How does a protein grip a surface where charged groups, which prefer water, lie right beside greasy side chains, which prefer burial? That is the problem posed by this site on an HPr domain-containing protein from Oscillospiraceae.

Our target is: MTVVRKFRSAEELRCLRRMACSVPEEVMLRETEGDVLADAKSLIGLFALDYSRPVCIVTDSQELLSQLDYLDEEARCASF

Our starting binder, a nanobody, is: QVQLQESGGGLVQAGGSLRLSCAASERTFSRLDMGWFRQAPGREREFLAQIYAGSGGKYYAESVKDRTTISRDNAKNTVYLEMNNLNADDTGIYFCAAAPDLDDDDDDDTLYWGQGTQVTVSS

We run no assays here; every structure and every effect on binding is a model's prediction. Numbering runs sequentially along each chain, with no antibody scheme. Changes are always in the binder, and each design is built from and compared with the incumbent, the best so far.

## Design 1

We begin in CDR3, with A99V, P100T and D108N. The starting binder has no reliable placement on the target, so we cannot say what these residues touch. The variant is predicted to bind worse. It cannot be placed either, leaving no contacts to explain why.

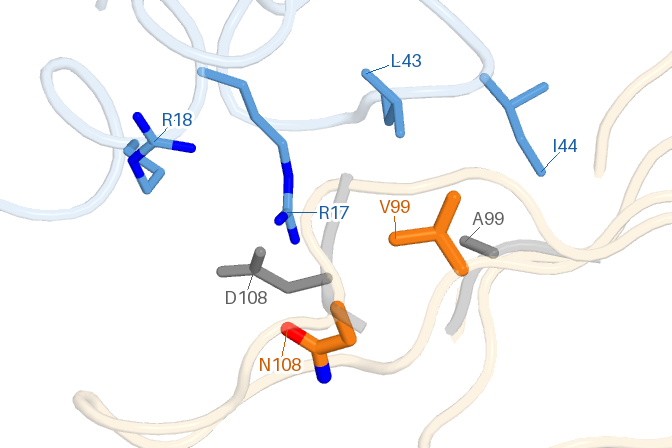
D108N and A99V with target R17, R18, L43 and I44; in close-ups, old side chains are gray, new ones orange and target residues blue. The close-ups each come from a single predicted structure, whose polar contacts are dashed; the text follows the consensus of the predictions, so the two can differ.

## Design 2

Next, G35N in CDR1 and A97T in CDR3 enlarge two small residues whose partners are unknown. Predicted affinity decreases. The docking stays uncertain, and so does the cause.

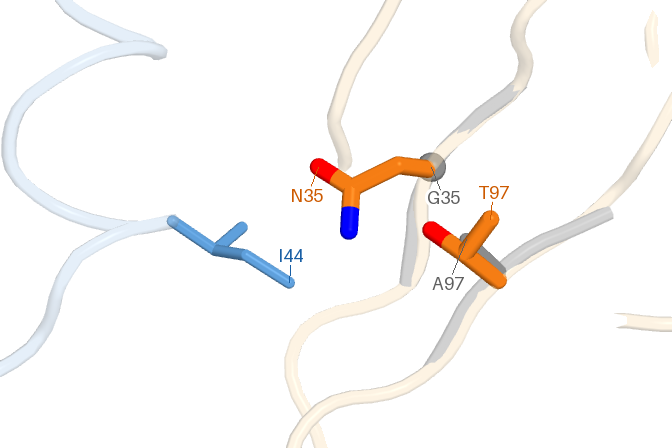
G35N and A97T with target I44, the old binder laid onto the new pose.

## Design 3

Now take M34I and G35S in CDR1 with Y52R in CDR2, again with no known contacts. The computed verdict: probably a worse binder. Without a settled pose, we cannot apportion the blame.

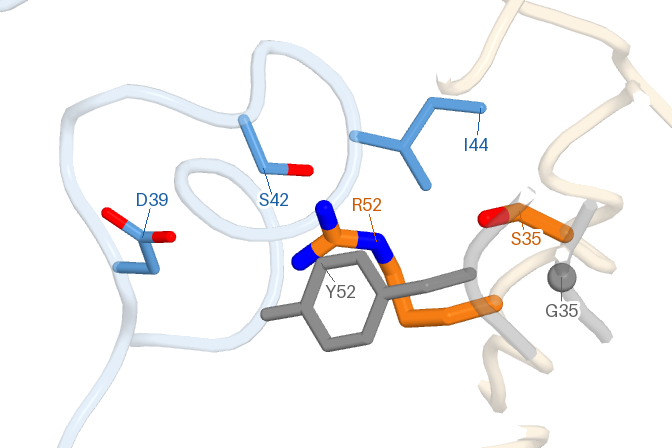
Y52R and G35S with target D39, S42 and I44.

## Design 4

Here Y52R comes with L102Y in CDR3, still on the unplaced starting binder. This variant is predicted to bind better and becomes the incumbent.

We now have a pose. R52 forms a salt bridge with target D39 and rests against target K41, while Y102 grazes target R17. The charge pair is a plausible anchor, although the changes arrive together, and arginine was not enough in design 3.

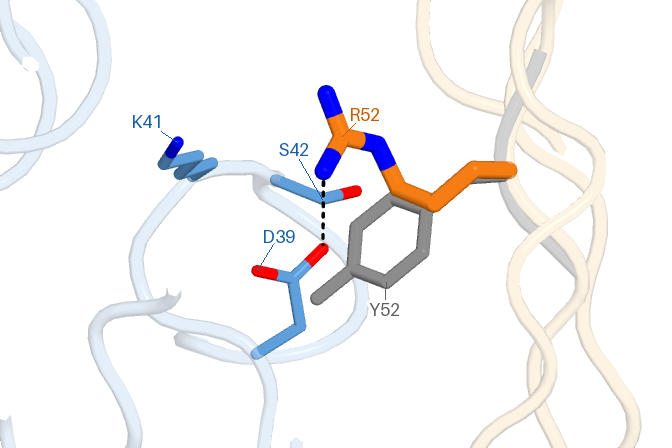
Y52R with target D39, K41 and S42, the old binder laid onto the new pose.

## Design 5

R52I replaces the partner of target D39, and A99V enlarges an alanine nestled against target L43 and I44. Predicted affinity falls sharply, and the pose becomes unreliable. Isoleucine cannot make a salt bridge, and valine may crowd a snug spot; either could be responsible.

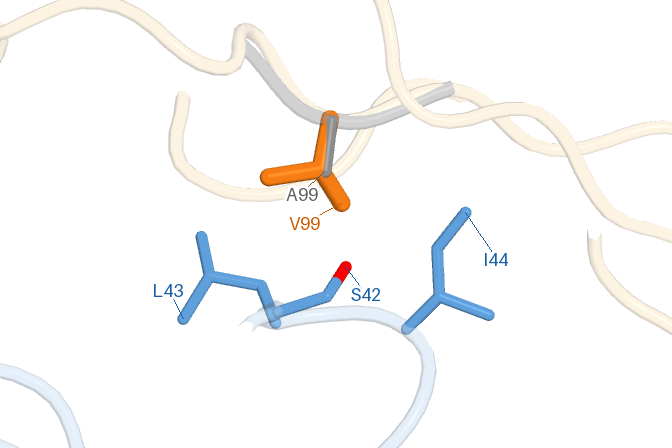
A99V with target S42, L43 and I44, the variant laid onto the earlier pose.

## Design 6

D108V and T110I make two CDR3 residues hydrophobic, both of which only brush target L43. The predicted effect: probably neutral for binding, so the incumbent stays. V108 finds no steady partner and I110 still only brushes that leucine. Presumably neither buries enough surface to matter.

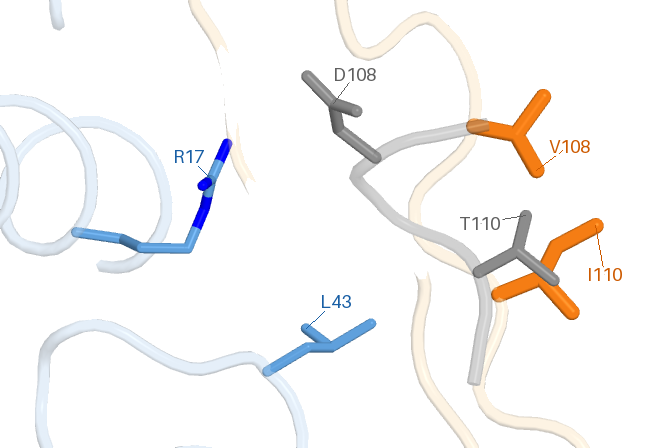
T110I and D108V with target R17 and L43.

## Design 7

Consider D33I in CDR1 and Q50W in CDR2. D33 hydrogen-bonds to target S42; Q50 hydrogen-bonds to target D39 and lies against target I44. The variant is modelled as a far worse binder, with no dependable pose. Both substitutions likely disrupt polar pairings, and tryptophan may also be too large.

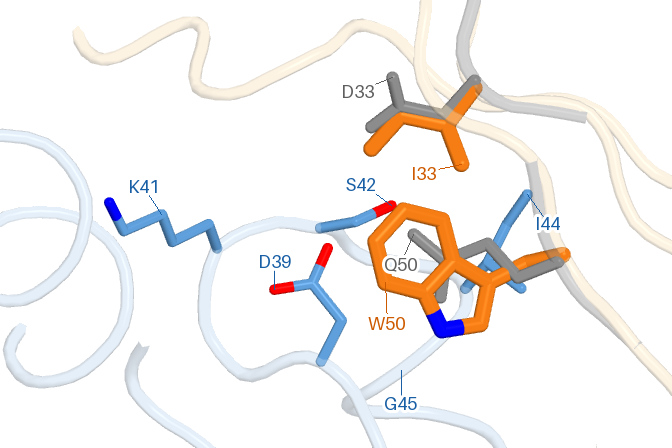
Q50W and D33I with target D39, K41, S42, I44 and G45, the variant laid onto the earlier pose.

## Design 8

Back in CDR3, we have A97L, D108Q and L111I. On the target, A97 grazes I44, D108 grazes L43, and L111 sits against I44 and F47. Expected affinity decreases.

L97 adds no real packing, Q108 has no steady partner, and I111 trades target I44 for L43. Binder F37 also loses target I44, while binder Q50 switches its hydrogen bond from target D39 to S42. The reshaped side chains may fit the hydrophobic patch less well.

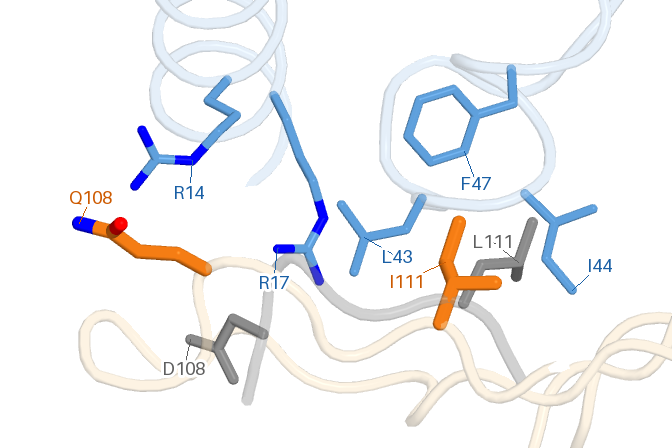
L111I and D108Q with target R14, R17, L43, I44 and F47.

## Design 9

Y102N shrinks the residue grazing target R17, and L111V shortens the one on target I44 and F47. The predicted result: probably a worse binder.

N102 still grazes the arginine, and V111 shifts from target I44 to L43. Binder Q50 and the D101 backbone gain hydrogen bonds to target S42 and R17, respectively, but binder E62 leaves target D35. Lost bulk may outweigh the gains.

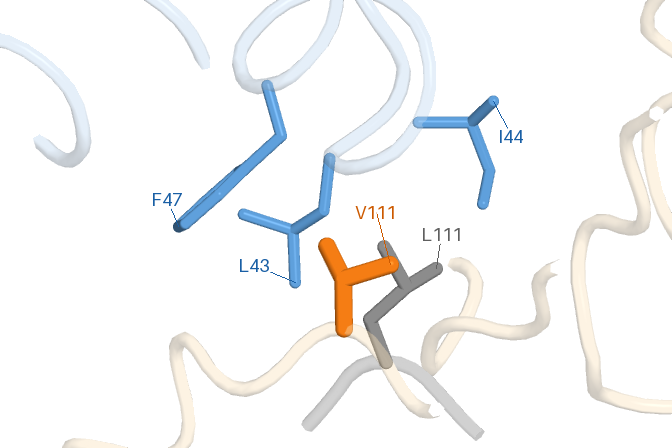
L111V with target L43, I44 and F47.

## Design 10

G54I and S55G in CDR2 join P100K in CDR3, all at positions without steady target contact. This variant is predicted to bind worse than the incumbent.

Only K100 reaches the target, just skimming R17. Binder Q50 swaps target D39 for S42, binder E62 loses target D35, and the binder's D109 backbone hydrogen-bonds to target R14. Altered loop shape is a possible cause, since glycine and proline strongly influence backbone geometry.

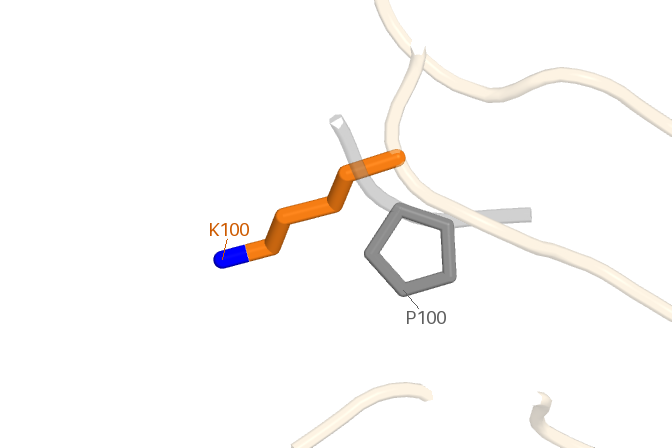
P100K, with no target residue close enough to be drawn.

## Design 11

D33I replaces the hydrogen-bond partner of target S42, and Y102F removes the hydroxyl from the ring near target R17. Computed affinity drops steeply, and the binder can no longer be placed with confidence. D33I also featured in design 7, making it the likelier culprit, though neither design tests it alone.

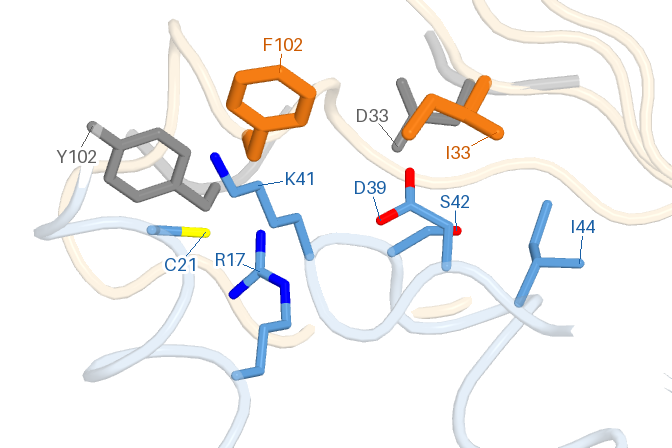
D33I and Y102F with target R17, C21, D39, K41, S42 and I44.

## Design 12

G57K in CDR2 and D101A in CDR3 alter two residues with no steady hold on the target. The computed assessment: probably a better binder, and our new incumbent.

K57 forms a salt bridge with target E26. A101 only skims target R17, but its neighbor Y102 now packs against target R17 and R18. Both the added charge pair and a better-seated CDR3 could contribute.

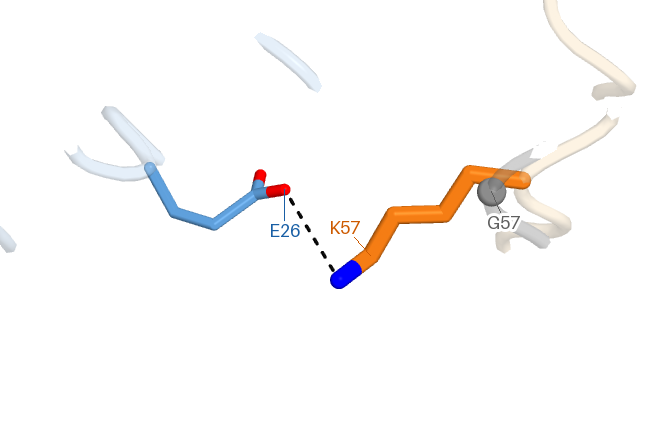
G57K with target E26.

## Design 13

R52E reverses the charge facing target D39, while L111I reshapes the leucine on target I44 and F47. The variant is predicted to bind far worse.

E52 puts negative charge beside target D39, and I111 again trades target I44 for L43. Binder Q50 moves from target D39 to S42, and target R18 loses binder Y102 while gaining a salt bridge with binder D109. Since L111I accompanied a smaller loss in design 8, repulsion is the leading suspect.

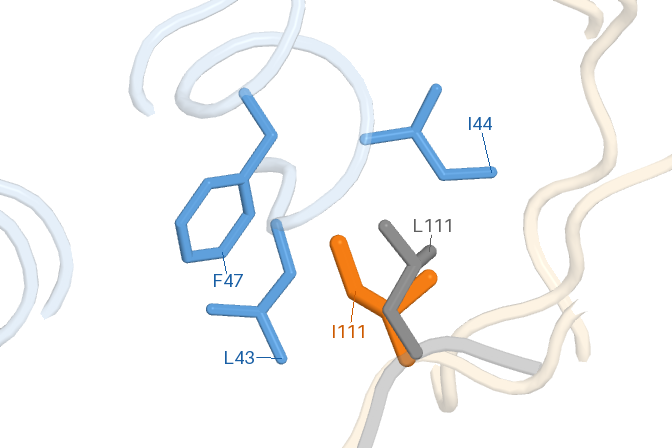
L111I with target L43, I44 and F47.

## Design 14

K57G removes the partner of target E26, and Y102I replaces the ring lying across target R17, R18 and C21. Modelled affinity decreases. G57 has no steady contact, and I102 merely brushes target R17. Both losses probably cost something, but we cannot separate them.

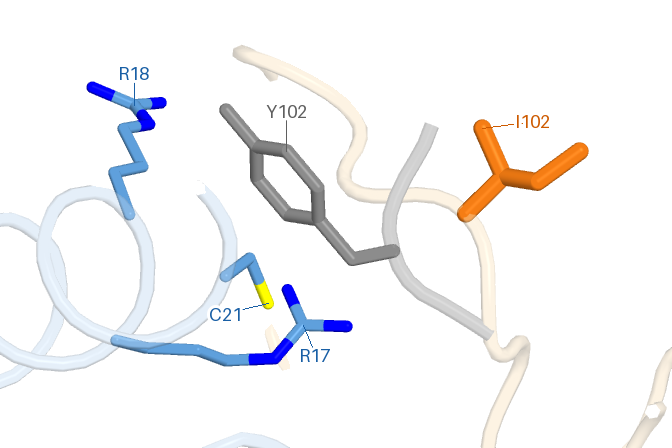
Y102I with target R17, R18 and C21.

## Design 15

Now come L32Y in CDR1, with D104P and D109H in CDR3. L32 and D104 have no steady partners; D109 makes a salt bridge with target R17 and rests on target L43. The modelled verdict: probably a better binder, so all three carry forward.

H109 packs against target R14, while Y32 and P104 stay out of steady contact. Giving up a salt bridge makes this gain hard to explain from contacts. Perhaps proline stiffens the loop, or the acidic CDR3 benefits from less self-repulsion.

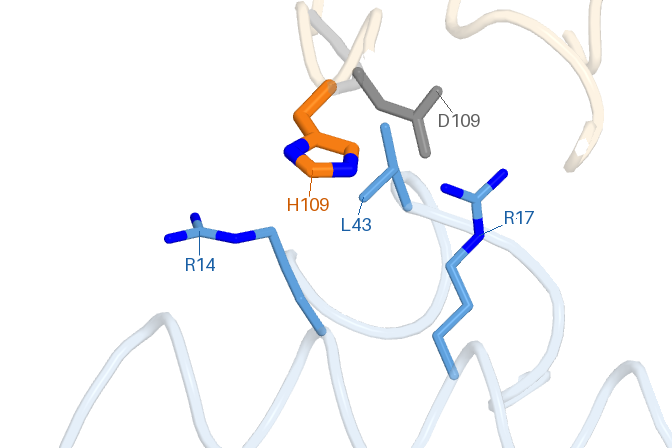
D109H with target R14, R17 and L43.

## Design 16

G35I and A97W add bulk at two positions that lightly touch target I44. This variant is expected to bind far worse, and it has no trustworthy pose. There may simply be no room between the binder's body and that isoleucine.

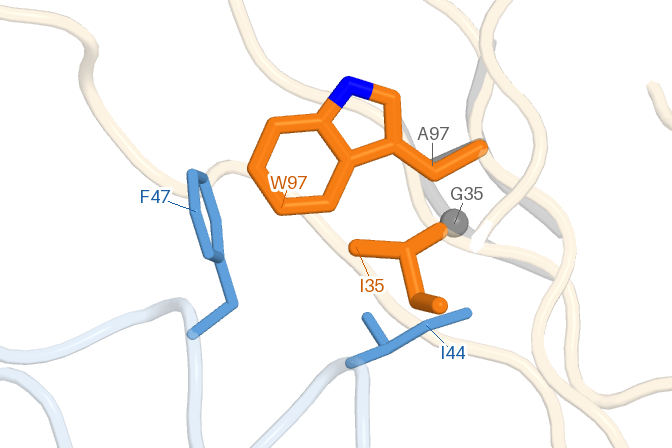
A97W and G35I with target I44 and F47, the variant laid onto the earlier pose.

## Design 17

R52Y restores the original tyrosine in place of the arginine on target D39 and K41, and A98Q enlarges a CDR3 residue grazing target I44. Predicted affinity plunges, and the pose is uncertain again. Losing the salt bridge fits designs 5 and 13, though glutamine could also crowd the site.

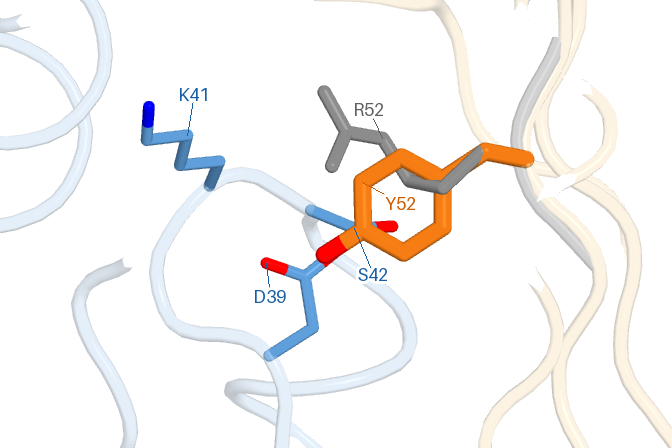
R52Y with target D39, K41 and S42, the variant laid onto the earlier pose.

## Design 18

Y59F trims a CDR2 tyrosine lying on target M28 and D39, and Y102A removes the ring on target R17, R18 and C21. The predicted outcome: probably a worse binder.

F59 keeps its partners, and binder L111 gains target I44, but A102 reaches only target C21. That points to the lost packing against the arginines, without clearing Y59F.

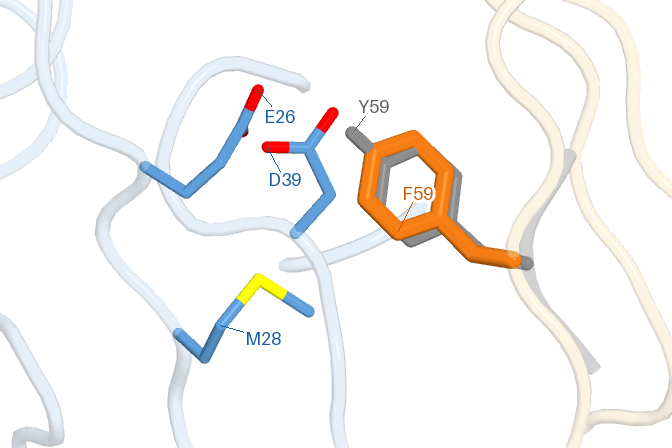
Y59F with target E26, M28 and D39.

## What this target wants

The best overall is design 15, carrying L32Y, Y52R, G57K, D101A, L102Y, D104P and D109H. It is predicted to bind far better than the start, with moderate confidence in the modelled interface.

Its sequence is: QVQLQESGGGLVQAGGSLRLSCAASERTFSRYDMGWFRQAPGREREFLAQIRAGSGKKYYAESVKDRTTISRDNAKNTVYLEMNNLNADDTGIYFCAAAPAYDPDDDDHTLYWGQGTQVTVSS

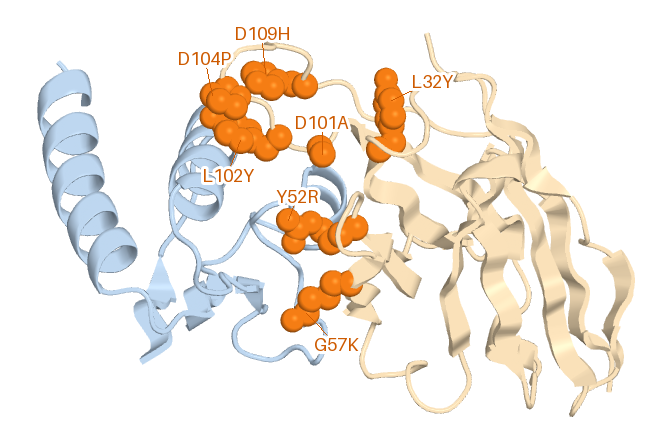
The final complex, with the target pale blue, the binder pale orange and side chains that differ from the start as orange spheres.

The predictions favor positive charge facing the target's acids: binder R52 at D39 and binder K57 at E26. They favor polar partners nearby, with binder D33 bonding to target S42, and binder Q50 to target D39 and the G45 backbone. Rings suit the flanks, where binder Y102 covers target R17, R18 and C21, binder H109 meets target R14, and binder Y59 lies on target M28.

For the target's hydrophobic patch, they favor a small A99 against L43 and I44, with the binder's L111 and framework F37, F47 and W113 gathered around target I44, F47 and A48.

They argue against losing the positive charge at binder position 52, putting hydrophobic residues at 33 or 50, adding bulk at 35 or 97 to 99, and replacing Y102 or L111 with smaller or beta-branched residues. Since every change came with others, each of these preferences remains an inference.